Editing a minibinder against a bacterial GIY-YIG domain protein

The surface that the binder covered on its target, a bacterial GIY-YIG domain-containing protein, spanned helices, strands and adjoining loops. It offered a mix of aromatic and aliphatic side chains, positively charged arginines and accessible backbone groups. All the structures and binding effects described here were computed, and none was measured.

Target sequence: MWFVYILKSKQHNKSYVGCTNDIIRRLHEHNAGQGAYTNRYKPWGLIKSETYSTYIEARRREAFLKTGAGRKELKSIFDSL

Starting binder, 66 residues: MTPMEKVKALVENDPDASAGFDQMMRDPSLSDMEIARTFSGTESGAYGEAKDKMDEIIKEVEEEEQ

The predicted pose of the binder on its target:
């Protein structure tokens, strides 16, 4: 089971999209400073996750959310919070 | 090393990408190209250097399919 996850920085107006098979482990890795971007804006909170049965489906969704159209969808999600 | 062995080596230390690669390699409906392109721009790639290595592997897969 694969997850596309959306994080929001608790201290900055920054977001992050990623893909994992273990959200709890991956969130801990980001908050521990793994990754240059996510280290810079930690700590992170989980805002939303989406579930996929295959890795390739999850990666395709992640890639879409990193496009201009996908970022418009992300903005709509954050504006409704 | 074959192109797909090179992809495996690039993602081996990323537990998500490594598990995803192994799942895709077991799927007979996926081509080597489809699998390799999944990692273009991936987090498991180191910034500029890993991207260049991944692009080189993709070109190798293209040459093998011709």
């Amino acid at each position: 089971m694969w997850f596309v996850y959306i994080l929001k920085s608790k201290q900055h107006n920054k977001s992050y999209v990623g893909c994992t098979n273990d959200i709890i482990r991956r969130l801990h890795e980001h908050n521990a400073g793994q990754g240059a971007y996510t280290n810079r804006y930690k700590p992170w909170g989980l805002i939303k996750s989406e579930t996929y049965s295959t890795y390739i489906e999850a990666r395709r969704r992640e890639a879409f959310l990193k496009t201009g159209a996908g970022r418009k969808e992300l903005k709509s999600i954050f504006d409704s919070l | 090393m074959t192109p797909m062995e090179k992809v495996k080596a690039l993602v081996e230390n990323d537990p998500d990408a490594s598990a995803g690669f192994d799942q895709m390699m077991r799927d007979p409906s996926l081509s080597d190209m489809e699998i390799a392109r999944t990692f273009s721009g991936t987090e498991s790639g180191a910034y500029g250097e890993a991207k260049d290595k991944m692009d080189e592997i993709i070109k190798e897969v293209e040459e093998e399919e011709q």

In the starting model, D16 in the binder's second helix lay against target T20, hydrogen bonded to it and to the backbone of N21, and formed a salt bridge with R25. Binder A19 rested on target W2, and binder Q23 hydrogen bonded to W2 and the backbone of Y55. Binder M24, L30, T38 and F39 covered the target patch made of Y55, I56 and R59, while binder E43 paired with target R26. Each round made one edit to the incumbent, the best design up to that point.

Round 1 changed L to F at position 30, and the variant was predicted to be affinity-lowering. This binder loop residue leaned on target I56 as either leucine or phenylalanine, and the variant added a contact between binder P15 and target R25. The contacts did not explain the decline, though a flat ring may fit against isoleucine less well than leucine does.

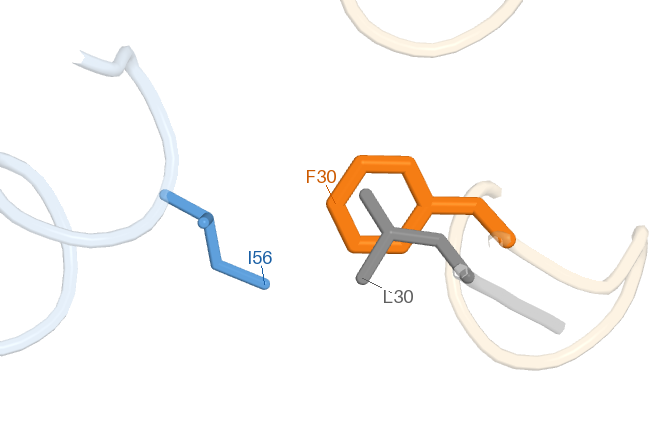
L to F at position 30 is shown beside target I56, with the old side chain in gray, the new one in orange and the target residue in blue. Here and below, any dashes link polar atoms that lie close in one sampled model; the text goes by what most predictions agree on, which may be fewer bonds.

In round 2, with D to H at position 16, the binder's predicted hold on the target loosened sharply. The variant could not be placed reliably, so its contacts were unknown. Histidine is bulkier than aspartate and mostly neutral, and it probably could neither pair with target R25 nor reproduce the hydrogen bonds to T20 and N21.

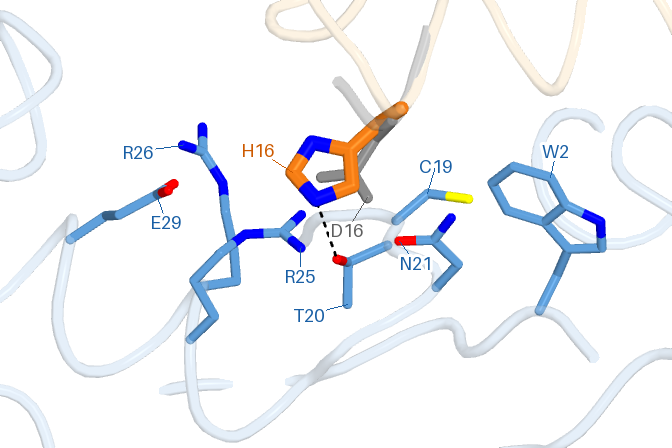
D to H at position 16 is shown among target residues including T20, N21 and R25.

Round 3 modified the binder through D to E at position 16, and its computed affinity fell steeply. No dependable bound arrangement emerged. Glutamate keeps the negative charge but adds a methylene group, which suggested that charge was not enough: the carboxylate apparently needed aspartate's shorter reach to meet target T20, N21 and R25 together.

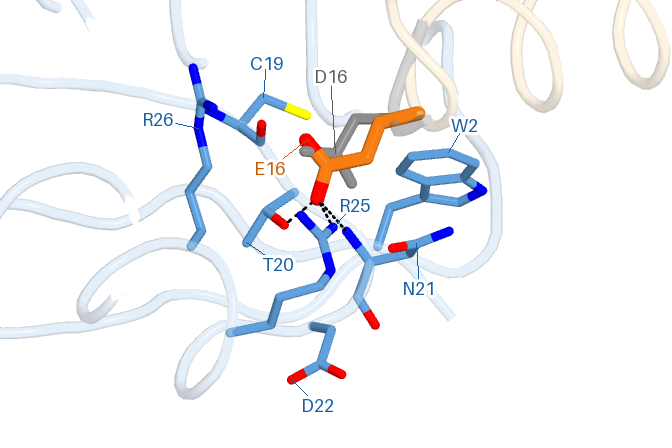
D to E at position 16 is shown near target T20, N21, D22 and R25.

The round 4 variant, T to Y at position 38, was predicted to be strongly affinity-lowering. In the binder's third helix, T38 had nestled against target Y55 and R59, with its backbone hydrogen bonded to R59. The tyrosine variant had no trustworthy placement. Its large ring may have held the helix too far from the target for that close approach.

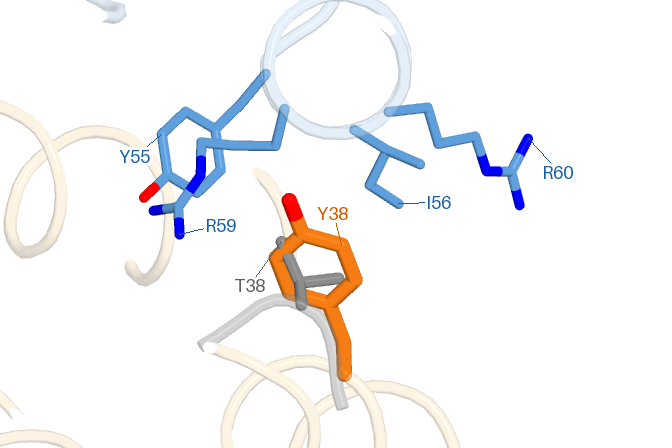
T to Y at position 38 is shown with target Y55, I56, R59 and R60.

With E to I at position 43 in round 5, the modelled hold was about unchanged, and the incumbent stayed. The binder's loop glutamate had formed a salt bridge with target R26 but also sat near the like charge of target E62. Isoleucine only grazed target K66. Losing an attraction and a repulsion together may have balanced out, or the salt bridge may have been worth little.

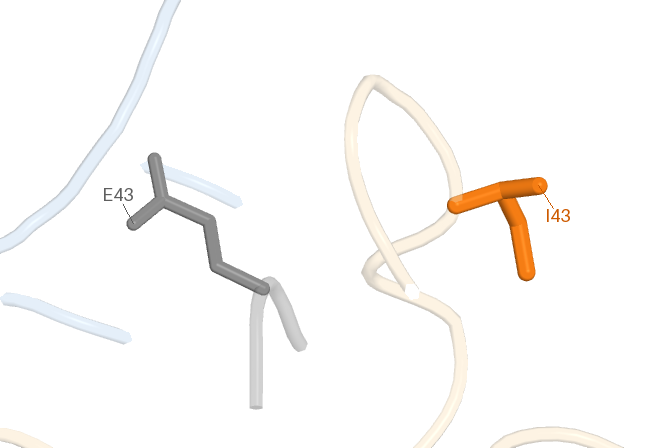
E to I at position 43 is shown with the old binder laid onto the new pose and no target residue close enough to draw.

Round 6 introduced D to W at position 16, and predicted affinity dropped far below the incumbent's. The model gave no reliable complex. Tryptophan removed the charge that had faced target R25 and put a large ring where a small group had bonded to T20 and N21. Together with histidine and glutamate, it pointed to a site selective for both size and charge.

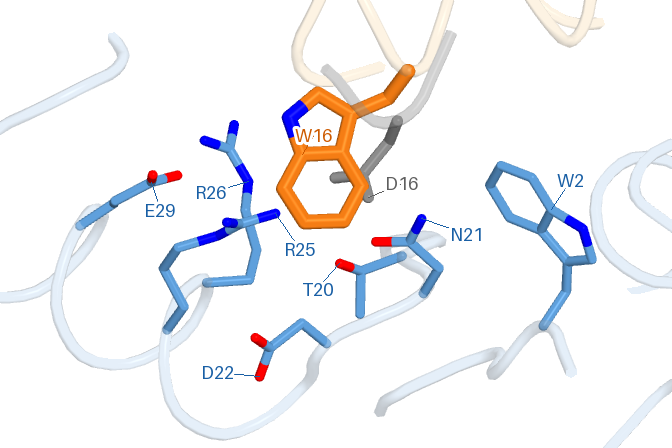
D to W at position 16 is shown among target residues including W2, T20, N21 and R25.

In round 7, G to L at position 41 was predicted to be roughly affinity-preserving. The binder's loop glycine had scarcely reached target R59, whereas leucine lay against R59 and R60. Elsewhere, binder Q23 gained a hydrogen bond to the backbone of target S53, binder T38 met target I56, and binder T42 met target E62. The added contacts brought no clear benefit, perhaps because the loop paid a price for losing glycine's flexibility, and the edit was not kept.

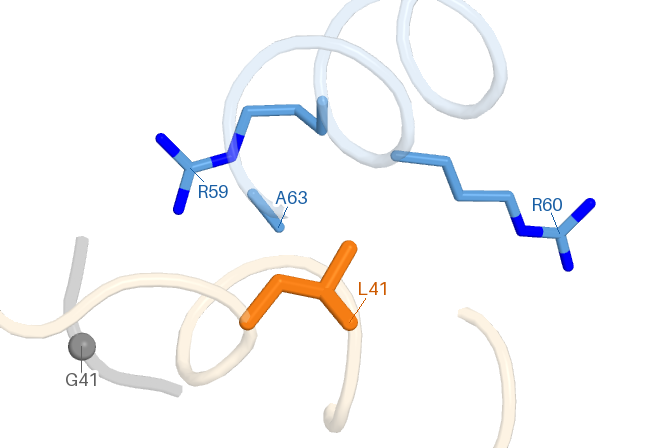
G to L at position 41 is shown with target R59, R60 and A63, the old binder laid onto the new pose.

With Q to W at position 23 in round 8, the computed hold became much looser. The binder's glutamine had hydrogen bonded to target W2 and the backbone of Y55, and the variant's position on the target was uncertain. Tryptophan is far larger and lacks a side-chain oxygen to accept hydrogen bonds, so crowding and lost bonding were both plausible causes.

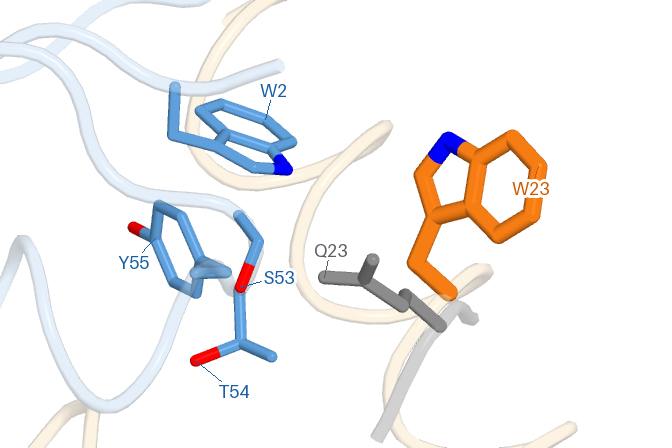
Q to W at position 23 is shown with target W2, S53, T54 and Y55.

Round 9 altered the binder through E to M at position 43, and its expected affinity held about steady. Methionine gave up the pairing with target R26, removed the like charge near target E62 and merely brushed target R59. As with isoleucine, a hydrophobic side chain seemed to find little to rest on here. The incumbent kept E43.

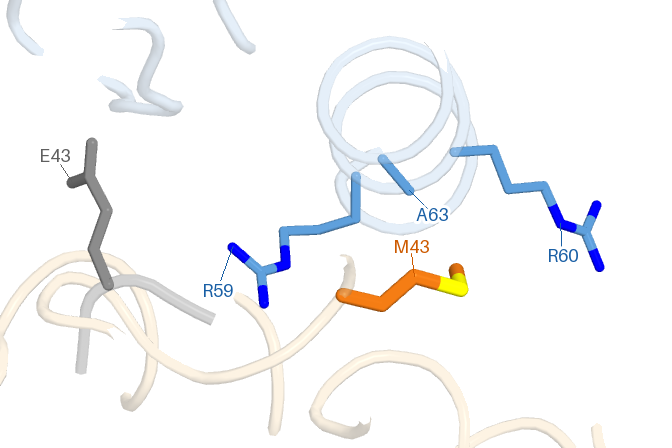
E to M at position 43 is shown with target R59, R60 and A63, the old binder laid onto the new pose.

The round 10 variant, G to W at position 20, was computed to be severely affinity-lowering. Binder G20 had made only glancing contact with target W2 and Y55, and the variant found no well-defined place on the target. Glycine sat on the same helix face as binder D16 and Q23, so its lack of a side chain probably let those neighbours reach their partners.

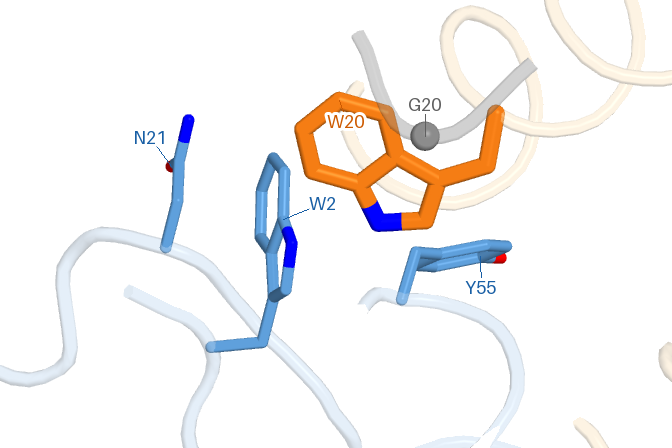
G to W at position 20 is shown with target W2, N21 and Y55.

In round 11, with Q to Y at position 23, the predicted hold weakened greatly. The complex was too uncertain for new contacts to be read. Tyrosine can hydrogen bond, but its hydroxyl sits at the end of a rigid ring and probably could not take glutamine's place between target W2 and the Y55 backbone.

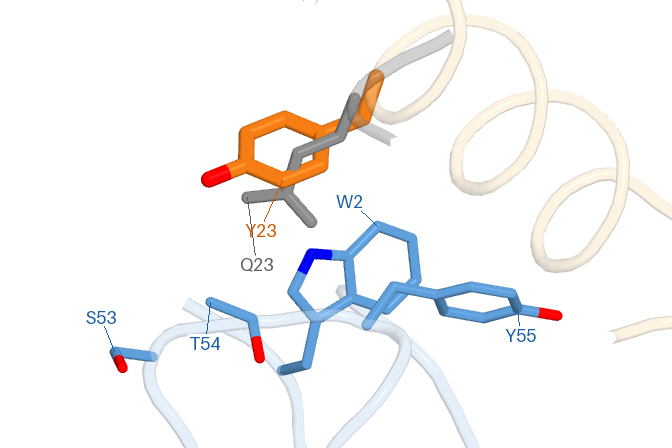
Q to Y at position 23 is shown with target W2, S53, T54 and Y55.

Round 12 modified the binder through Q to E at position 23, and its predicted affinity rose. Glutamate, nearly identical to glutamine in shape, kept the hydrogen bonds to target W2 and the Y55 backbone. The indole NH of tryptophan and a backbone NH are both donors, so a charged carboxylate may have accepted from them more strongly than the amide did. The E23 variant became the incumbent.

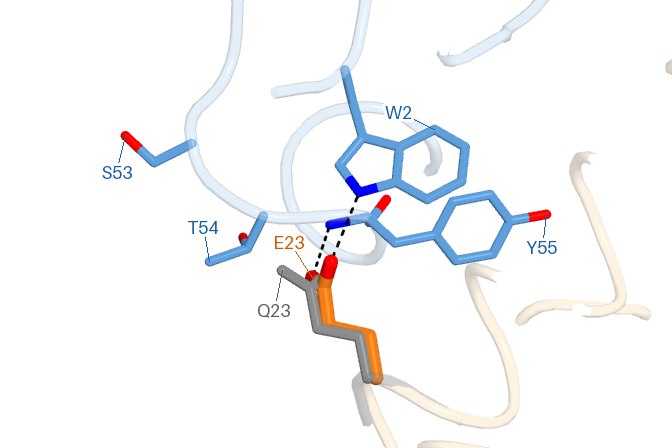
Q to E at position 23 is shown with target W2, S53, T54 and Y55.

In round 13, F to W at position 39 was modelled as affinity-lowering. Either ring, projecting from the binder's third helix, rested on target Y55. With tryptophan, however, binder T38 lost its own contact with Y55, while binder D14 gained a salt bridge with target R26. The larger ring may have displaced its neighbour at a cost that the new bridge did not repay.

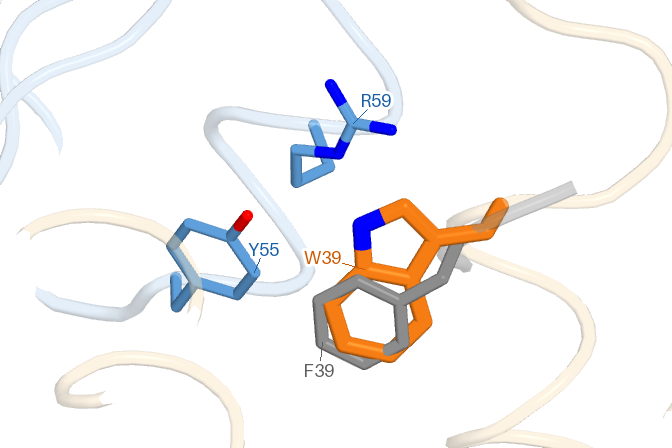
F to W at position 39 is shown with target Y55 and R59.

With G to F at position 20 in round 14, the expected hold slackened drastically, and no credible bound structure resulted. As with tryptophan, the likely trouble was a ring forced into the narrow space facing target W2 and Y55. Glycine's sparse contacts had apparently not signalled a cavity to fill.

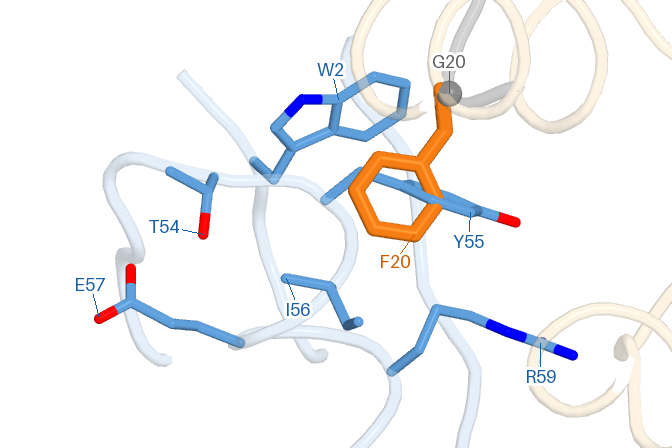
G to F at position 20 is shown near target W2, T54, Y55 and I56, the variant laid onto the earlier design's pose.

Round 15 introduced F to L at position 39, and computed affinity increased. Leucine kept phenylalanine's contact with target Y55, and the salt bridge from binder E43 to target R26, seen in the starting model, showed up again. Leucine ranked above phenylalanine and tryptophan below it, suggesting that a smaller side chain let this helix settle better against Y55. L39 joined E23 in the incumbent.

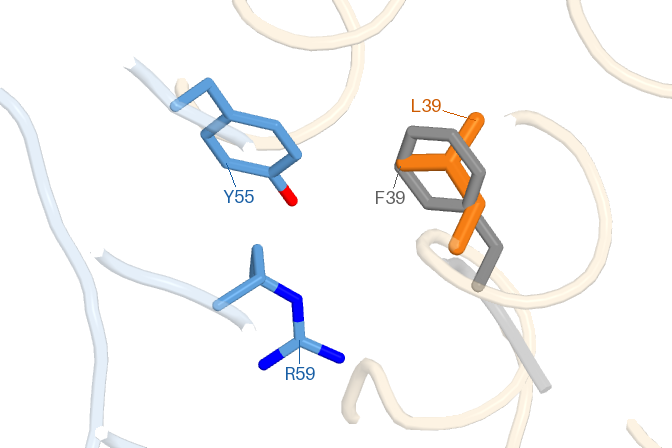
F to L at position 39 is shown with target Y55 and R59.

The round 16 variant, T to A at position 42, was predicted to be affinity-lowering. This binder loop residue only skimmed target Y55 and R59 before and after the edit, so the contacts offered no explanation. Threonine's hydroxyl or branched shape may have helped to organize the loop.

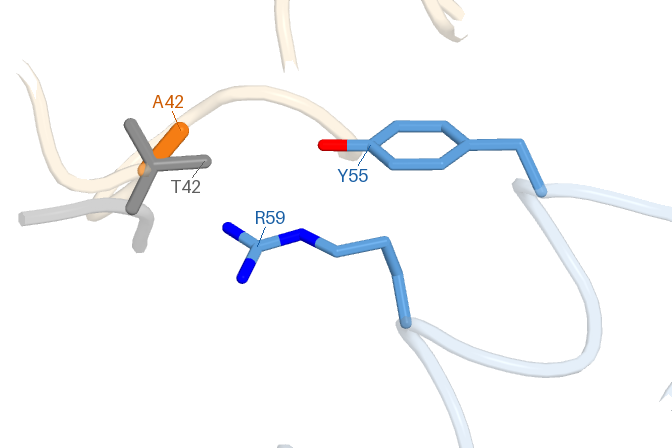
T to A at position 42 is shown with target Y55 and R59.

In round 17, with G to V at position 45, the modelled hold tightened. Neither residue made lasting contact with the target, so direct contacts could not account for the gain. Valine restricts the backbone more than glycine does and may have steadied the binder loop next to T42 and E43. The edit was kept.

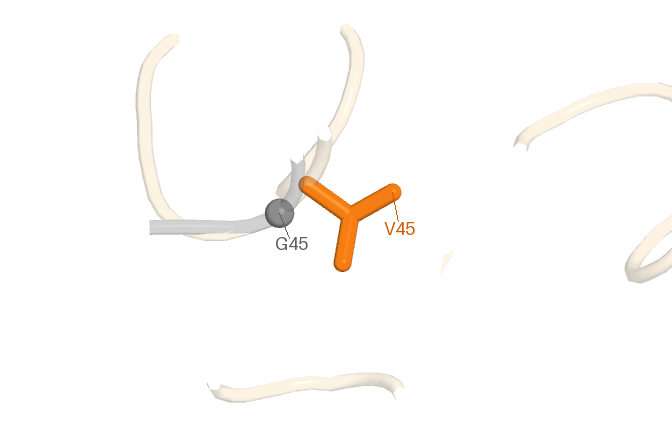
G to V at position 45 is shown with no target residue close enough to draw.

The best design overall carried Q to E at position 23, F to L at position 39 and G to V at position 45. It was predicted to bind far better than the starting design, and its interface was modelled with confidence.

Final binder: MTPMEKVKALVENDPDASAGFDEMMRDPSLSDMEIARTLSGTESVAYGEAKDKMDEIIKEVEEEEQ

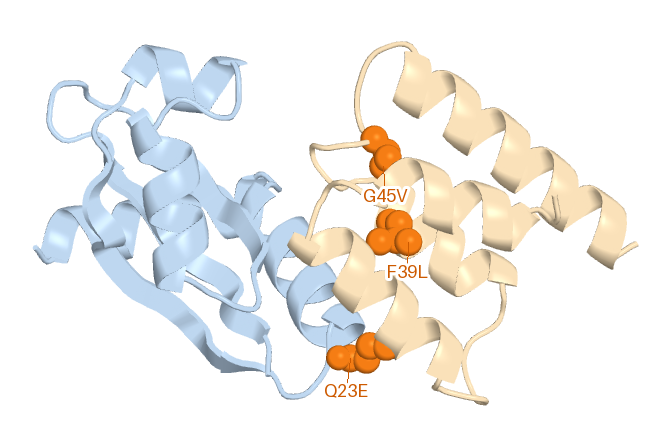
The whole final complex is shown with the target in pale blue, the binder in pale orange and the side chains that differ from the start as orange spheres.

The predictions favored a binder whose second helix presented precisely placed carboxylates: aspartate at position 16 for target T20, N21 and R25, and glutamate at position 23 for target W2 and the Y55 backbone. Between them, the small binder residues A19 and G20 appeared to allow a close approach. The target's Y55, I56 and R59 patch was best served by moderately sized, nonaromatic side chains, supplied by binder M24, L30, T38 and L39. In the binder loop that followed, threonine was preferred to alanine at position 42 and valine to glycine at position 45, while the hydrophobic replacements at positions 41 and 43 made little difference. The changes to avoid were replacing D16, even with glutamate, and introducing larger aromatic side chains, which lowered predicted affinity at binder positions 30 and 39 and did so severely at positions 16, 20, 23 and 38.